# Fitting an antibody to the molybdopterin synthase sulfur carrier subunit

The site on the molybdopterin synthase sulfur carrier subunit posed a mixed chemical problem. A short helix and its flanking loops exposed backbone groups and charged side chains right beside methionine, isoleucine and phenylalanine. An antibody Fv had to cover the greasy surface while finding partners for the polar groups it took away from water. All structures and binding outcomes here were predicted by computation, and none came from an assay.

Target sequence: MDDLGSDIKAVKIKLLFFGSLAESMGEREIEVVLSKGTTISQLLDRFQLSDIVNNGVKVAINGEIIQNHGEIIADSSEVAFLPPFSGG

Starting design: VH: QVQLVQSGAEVKKPGSSVKVSCKASGYTFSSSNINWVRQAPGQGLEYLGIINLLLDYTNYNEKFKGRVTITADKSTSTAYMELSSLRSEDTAVYYCARSAIFGDPSTDGMGVWGQGTMVTVSS VL: DVVMTQSPLSLPVTLGQPASISCRSSQSLVDYDGDNLLYWFQQRPGQSPRRLIYQASNRDSGVPDRFSGSGSGTDFTLKISRVEAEDVGVYYCMQSLEQPYTFGQGTKLEIK

Here is the predicted structure of the unmutated complex.
Amino acid sequence: MDDLGSDIKAVKIKLLFFGSLAESMGEREIEVVLSKGTTISQLLDRFQLSDIVNNGVKVAINGEIIQNHGEIIADSSEVAFLPPFSGG
Amino acid sequence: QVQLVQSGAEVKKPGSSVKVSCKASGYTFSSSNINWVRQAPGQGLEYLGIINLLLDYTNYNEKFKGRVTITADKSTSTAYMELSSLRSEDTAVYYCARSAIFGDPSTDGMGVWGQGTMVTVSS
Amino acid sequence: DVVMTQSPLSLPVTLGQPASISCRSSQSLVDYDGDNLLYWFQQRPGQSPRRLIYQASNRDSGVPDRFSGSGSGTDFTLKISRVEAEDVGVYYCMQSLEQPYTFGQGTKLEIK
Repeated sequence: MDDLGSDIKAVKIKLLFFGSLAESMGEREIEVVLSKGTTISQLLDRFQLSDIVNNGVKVAINGEIIQNHGEIIADSSEVAFLPPFSGG
Repeated sequence: QVQLVQSGAEVKKPGSSVKVSCKASGYTFSSSNINWVRQAPGQGLEYLGIINLLLDYTNYNEKFKGRVTITADKSTSTAYMELSSLRSEDTAVYYCARSAIFGDPSTDGMGVWGQGTMVTVSS
Repeated sequence: DVVMTQSPLSLPVTLGQPASISCRSSQSLVDYDGDNLLYWFQQRPGQSPRRLIYQASNRDSGVPDRFSGSGSGTDFTLKISRVEAEDVGVYYCMQSLEQPYTFGQGTKLEIK
């Protein structure tokens, strides 16, 4: 019962990369497909993004910066990765 | 040590397809970008598109949308570019070029190139 | 698309003399971090392009120090302080701020 929807229940989200992250990823906006119920923390681990977030890159969902990375990512969400803006 | 080795030259008729391979070694293929660029004889460089192997994402230059397909086989560390509906103006050398996803700024911007694959389209 | 314009397109130079190549973009290439996403490539006859300069002014490893890049925003320059015979080839600028990445037309450097 617990696994019946995992392969056929998925969400599609947009990843938005700002600054140097956009060049590293090769694009500013990338669509990805996740299993329903994926948390921000799980997204970060899957795509090897945990270290950059731990070192100051902020995560925003639909324009709001999120501190709780245990939050589940809803279908059609926009998840933005915002490097710290440096004046020098 | 980082190296991209491309498949050999091809001669094709108009309307057919070509698939060029790019085998990578000396780095972690699955967390990198492979870009594709072409150059017609005596002409400049023209960007075709990119595959991001970490996110399994592709982007194609709109000029070539519908005719270009970029894929990869992570088990063989090989990227592929297929161009369909070939025309004589597609005669060019096709290059793959690598950018790292993680690393310092020196790893950006297509620092490592394959040797090129000549594709000749003639009737 | 970001348009990259190089000048001159043909550059005959006397051995030992300096050379200067200009590249202009249709929009600023400064990213969120303040870096200029502009790159210079050299293509010798019959060879693949080789990157010389990353992010406008940083010389790649193994590139002779007679090559230097400068500029910001929309205007960039590649300089060779003293041209050698091995510098013959075509030089391209490229932007990586926005997809599709775009190249300048190329500058053919020849020894006169």

Binder residues are marked HC (heavy chain) or LC (light chain), and unmarked residues belong to the target. Numbering is sequential along each chain. In the starting model, HC CDR2 lay against M25, I30 and F47, while the light chain reached F18, E23 and R28. Each mutant was built on the best design so far, called the parent sequence, and compared with it.

## Mutant 1

HC A100S/F102T with LC Y32V/L97Q underperformed in silico. In the parent sequence, HC F102 had rested on Q48, and LC Y32 on F18, G19 and P83. Removing both rings may have cost packing, but the mutant gave no reliable pose to check.

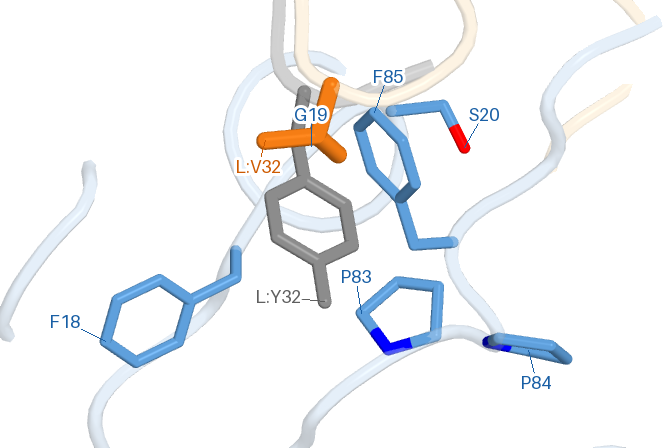
LC Y32V laid onto the parent pose near F18, G19 and P83, with the old side chain gray, the new one orange and target residues blue. Dashes in these pictures mark polar contacts in a single prediction; the discussion ignores those that don't recur across predictions.

## Mutant 2

HC N59K/I101S was predicted to bind worse. HC I101 had covered M25, whereas HC N59 only grazed E27. Serine offers a methionine little nonpolar surface, a plausible cause, although the new complex could not be placed with confidence.

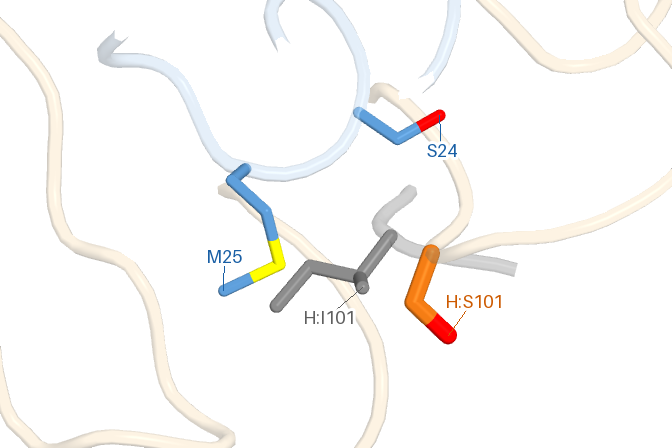
HC I101S beside target S24 and M25.

## Mutant 3

Combining HC N33K/Y57V with LC Y32F/D33L weakened predicted binding. HC N33 had hydrogen-bonded to the S24 backbone and LC D33 to S20, while HC Y57 lay on E27 and I30. The new pose was uncertain, so lost polar bonds and lost packing both remained possible explanations.

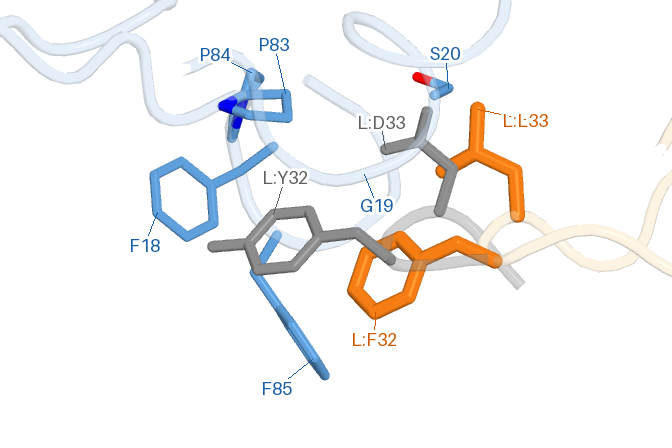
LC Y32F/D33L near target F18, G19, S20 and P83.

## Mutant 4

HC N52H/Y57F with LC Y32L fell short of the parent sequence in silico. The amide of HC N52 had bonded to the M25 backbone, a geometry that a bulkier imidazole might not reproduce. Two contacting tyrosines changed as well, and no dependable model emerged to separate the effects.

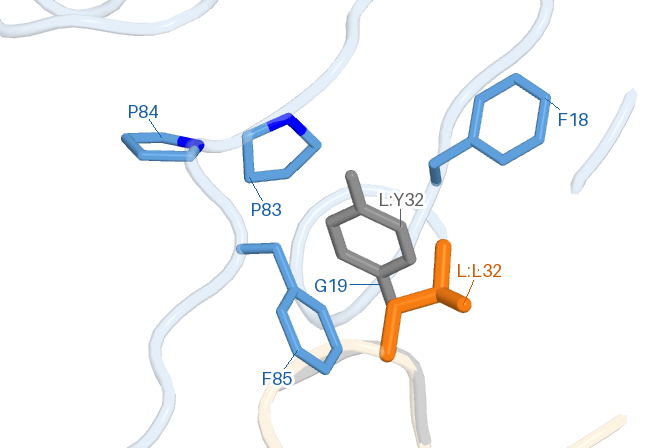
LC Y32L superimposed on the parent pose, with target F18, G19 and P83.

## Mutant 5

HC A100P with LC Y32L/G34Y left predicted binding about the same. LC L32 kept only the F18 contact, but LC Y34 covered F18, G19, P83 and F85 and hydrogen-bonded to the P83 backbone, so one ring may have stood in for the other. The pose shifted, bringing HC F102 onto S20, L21 and I52 and taking HC I101 off M25. The mutant was not retained.

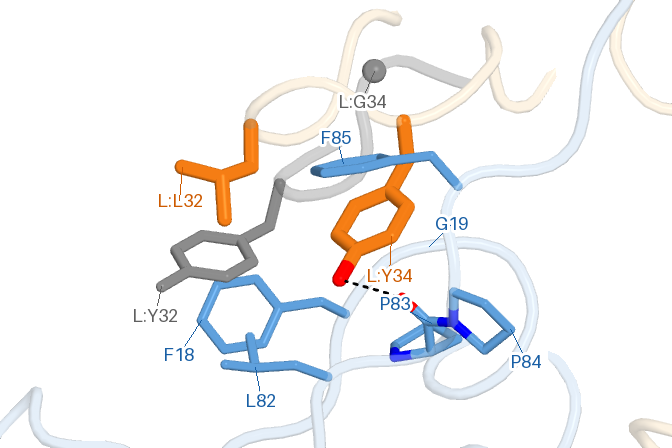
LC Y32L/G34Y near target F18, P83 and F85, with the old binder laid onto the new pose.

## Mutant 6

HC L55M with LC G34Y/L97Y outperformed the starting design in silico and became the parent sequence. HC M55 kept I30 and F47 and exchanged F17 for M25, its flexible side chain perhaps suiting this uneven hydrophobic patch. Nearby, HC F102 gained packing against M25 and I52 and a backbone hydrogen bond to S24, as HC I101 left M25. LC Y97 held R28 as the leucine had, and LC Y34 found no consistent partner. The gain could not be assigned to one mutation.

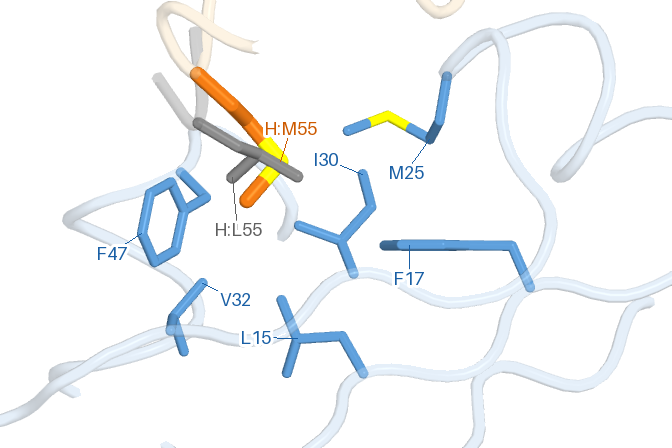
HC L55M among target F17, M25, I30 and F47.

## Mutant 7

With HC Y57V/N59R and LC D33I, the Fv was predicted to bind worse. HC R59 turned a hydrogen bond to E27 into a salt bridge, but HC V57 lost E27 and scarcely reached I30. LC I33 lay against F85, without the aspartate's backbone bond to S86. The new charge pair apparently did not repay these losses.

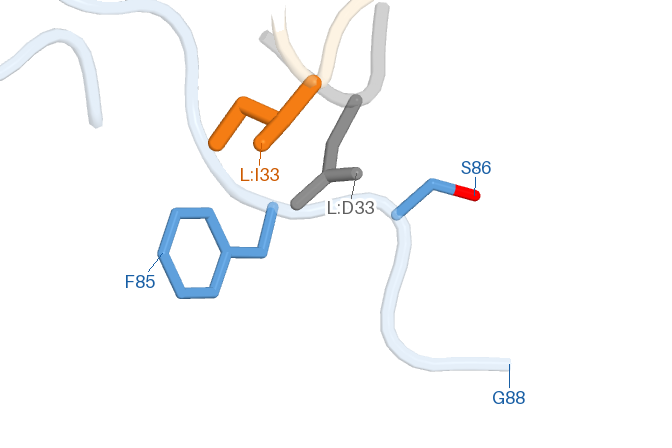
LC D33I beside target F85, S86 and G88.

## Mutant 8

LC D31H/Y34W/Y101H underperformed by a wide margin in silico. LC D31 had both hydrogen-bonded to the G19 backbone and formed a salt bridge with R28, while the other two positions made little contact. Losing the carboxylate was the obvious suspect, though there was no trustworthy pose to support that reading.

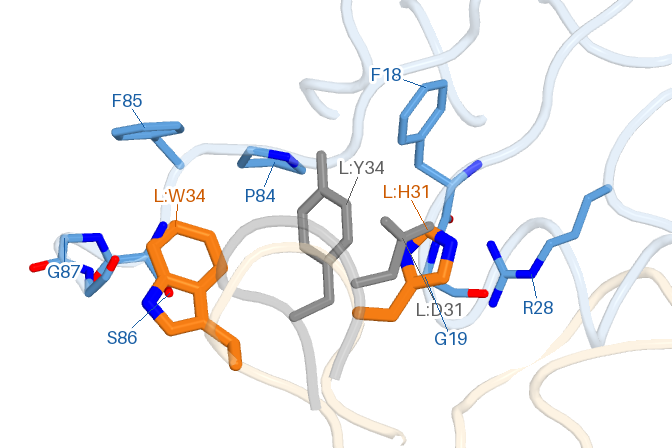
LC D31H/Y34W laid onto the parent pose near target G19, R28 and F85.

## Mutant 9

Pairing HC I101N with LC Y32I lowered predicted binding. The tyrosine had lain against F18 and F85, and the isoleucine held neither, while HC position 101 stayed marginal. Backbone bonds from HC F102 to S24 and from LC D33 to S86 also disappeared. Gains elsewhere, including a bond from HC Y57 to the M25 backbone, seemed insufficient to compensate.

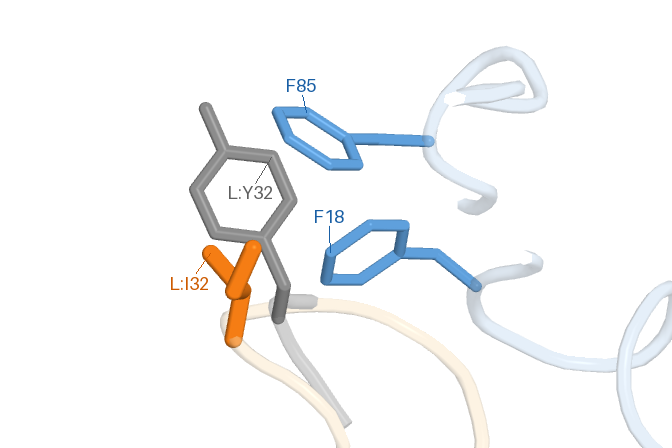
LC Y32I with target F18 and F85.

## Mutant 10

HC A100P/F102I was predicted to bind better, and both mutations were carried forward. HC P100 met E23, where alanine had only brushed S24. HC I102 sat on S24 and M25, giving up L49, I52 and the backbone bond to S24. Elsewhere HC N33 bonded to the M25 backbone, HC P105 reached S20 and LC D31 reached F18, although LC D33 lost S86. Proline and a β-branched residue may have favored a better-fitting CDR3 shape. HC A100P had brought no net gain as part of mutant 5, so any benefit probably depended on context.

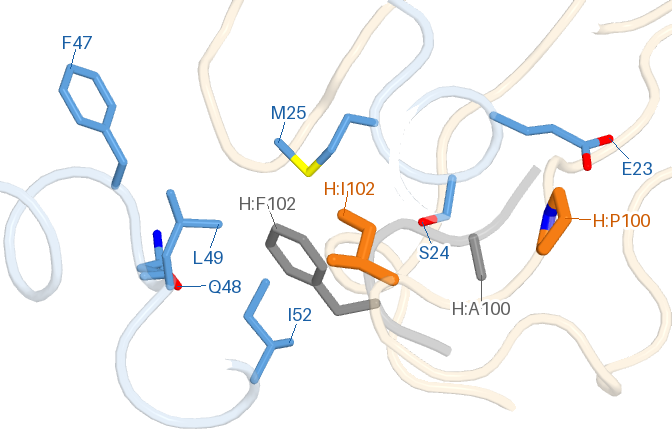
HC A100P/F102I near target E23, S24, M25 and I52.

## Mutant 11

For HC L54H with LC D31S/Y101T, predicted binding was far worse. HC L54 had leaned on Q48, and LC D31 had engaged F18, G19 and R28. Serine cannot supply a charge to pair with R28, which may have mattered, but the mutant's orientation was unresolved.

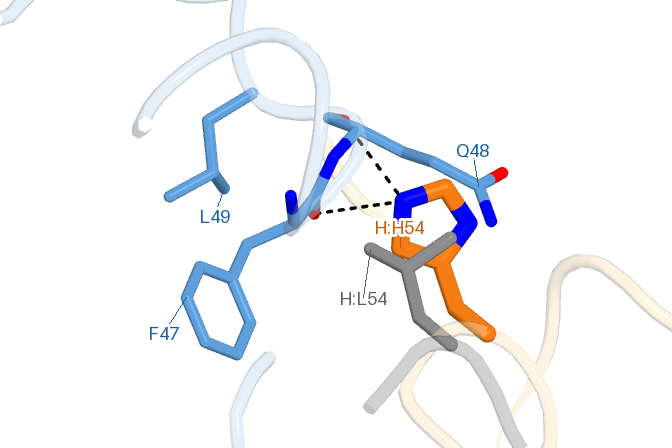
HC L54H beside target F47, Q48 and L49.

## Mutant 12

HC N52M/Y57Q with LC Q99Y greatly underperformed in silico. All three original residues had hydrogen-bonded to target backbone, the HC pair at M25 and LC Q99 at G26. Such bonds demand precise reach, and methionine has no comparable polar group. Their disruption was a reasonable inference, in the absence of a credible pose.

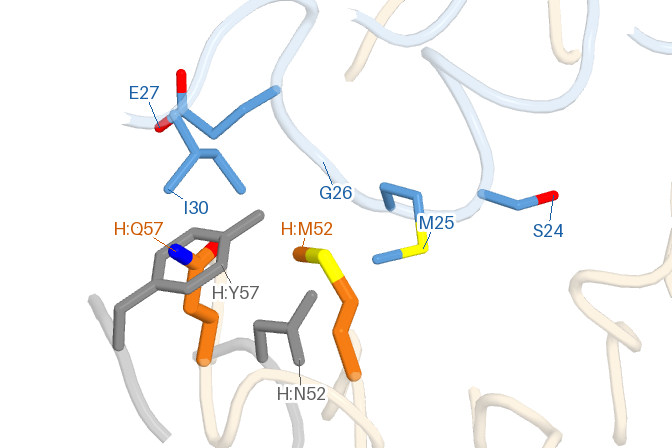
HC N52M/Y57Q around target M25, G26, E27 and I30.

## Mutant 13

HC N52V with LC D31Y/Y101I was predicted to bind much worse. Valine removed the amide that had served the M25 backbone, and tyrosine put a large neutral ring where a carboxylate had met R28. No convincing complex was obtained. LC Y101 lay only at the fringe of E23 and G26, yet it had also changed in mutants 8 and 11, so a supporting role could not be excluded.

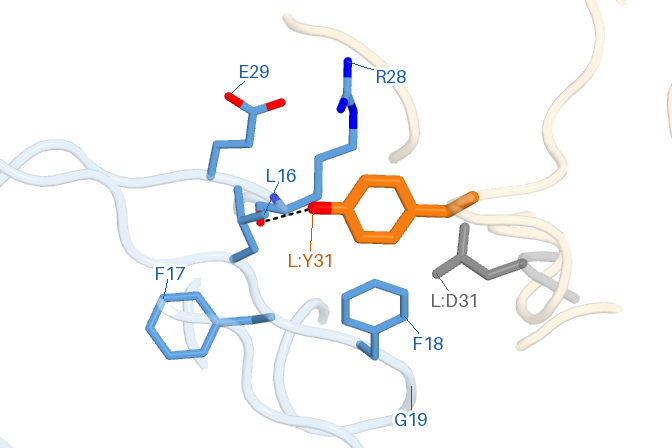
LC D31Y near target F18, G19 and R28.

## Mutant 14

HC G103Q/D108Y/M110F with LC E98R outperformed the parent sequence in silico and replaced it. HC Q103 packed against Q48 and hydrogen-bonded to it, using an amide side chain where glycine had none. That was the clearest candidate for the gain, though it was never tested alone. HC Y108 made no stable contact, HC F110 only skimmed E23, and HC P105 left S20. LC R98 placed a positive charge near R28, a likely penalty that the combination tolerated.

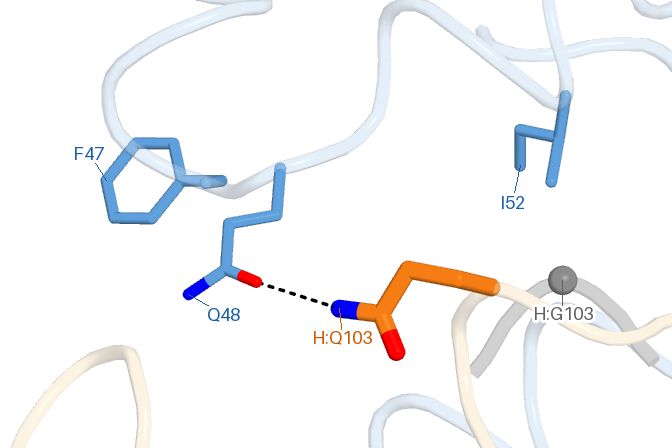
HC G103Q near target F47, Q48 and I52, with the old binder superimposed on the new pose.

## Mutant 15

Introducing HC I102L and LC D31S/Y97V gave worse predicted binding. HC L102 reached L49 and I52 and made a backbone bond to S24, but HC P100 lost its packing and HC N33 its bond to M25. LC S31 merely rested on G19, without the hydrogen bond or the R28 salt bridge, and LC V97 hardly met R28. Releasing that arginine from two sides probably outweighed the added hydrophobic contact.

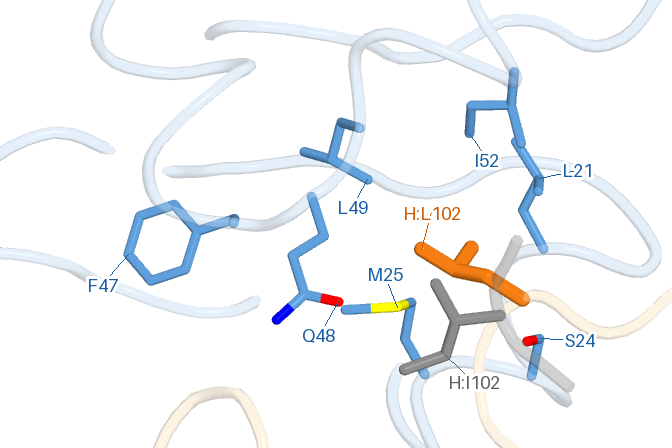
HC I102L among target S24, M25, L49 and I52.

## Mutant 16

HC M55N/Y57T/I102V with LC L37S fell far below the parent sequence in silico. HC N55 gave up M25 and F47 and only grazed I30, HC T57 kept none of the tyrosine's contacts, and LC S37 no longer reached S20. HC V102 still covered S24 and M25, which pointed to the three small polar replacements as the likelier cause.

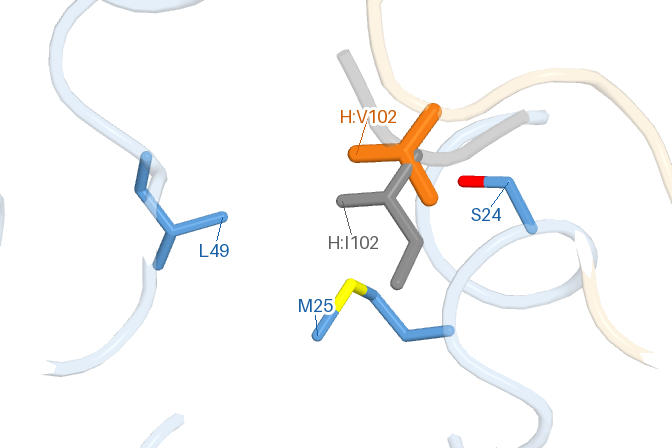
HC I102V beside target S24, M25 and L49.

## The resulting design

Mutant 14 was the best overall, carrying HC L55M/A100P/F102I/G103Q/D108Y/M110F and LC G34Y/L97Y/E98R. It was predicted to bind far better than the starting design, with moderate confidence in the modelled interface. In this complex LC Y34 lay across F18, G19, P83 and F85, as it had in mutant 5.

Final sequence: VH: QVQLVQSGAEVKKPGSSVKVSCKASGYTFSSSNINWVRQAPGQGLEYLGIINLLMDYTNYNEKFKGRVTITADKSTSTAYMELSSLRSEDTAVYYCARSPIIQDPSTYGFGVWGQGTMVTVSS VL: DVVMTQSPLSLPVTLGQPASISCRSSQSLVDYDYDNLLYWFQQRPGQSPRRLIYQASNRDSGVPDRFSGSGSGTDFTLKISRVEAEDVGVYYCMQSYRQPYTFGQGTKLEIK

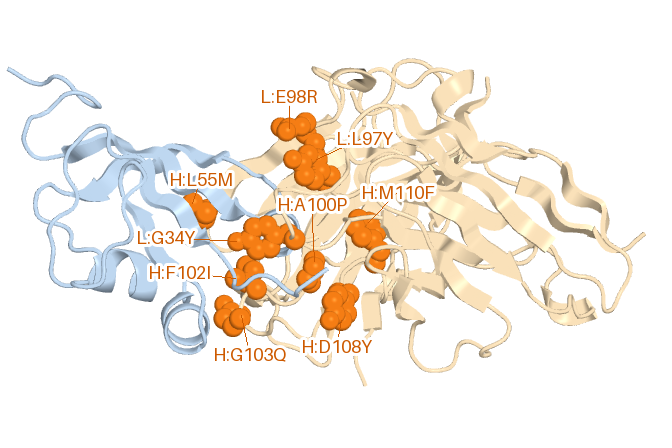
The whole final complex, with the target pale blue, the binder pale orange and side chains that differ from the start as orange spheres.

## What the target wanted

The predictions favored precisely placed polar groups along the helix and the loop after it. HC N33, HC N52, HC Y57 and LC Q99 bonded to the backbone from S24 to G26, LC Y39 and LC S96 to E23, and HC N59 to E27. R28 was best served by a carboxylate at LC 31 and a side chain at LC 97 large enough to pack against it.

Around those bonds, the models favored a long hydrophobic residue at HC 55 for M25, I30 and F47, tyrosine at HC 57, and aromatic cover for F18 and F85 from LC 32 and LC 34. In HC CDR3, the preferred combination was proline at 100 and isoleucine at 102 against the helix, with glutamine at 103 reaching Q48.

The predictions argued against replacing packing residues with small polar ones, and against giving up established contacts for a new salt bridge or extra hydrophobic surface. Every mutant that altered HC N52, HC Y57, LC D31 or LC Y101 underperformed in silico. Because mutations always came in groups, the evidence was stronger for this overall pattern than for any single residue.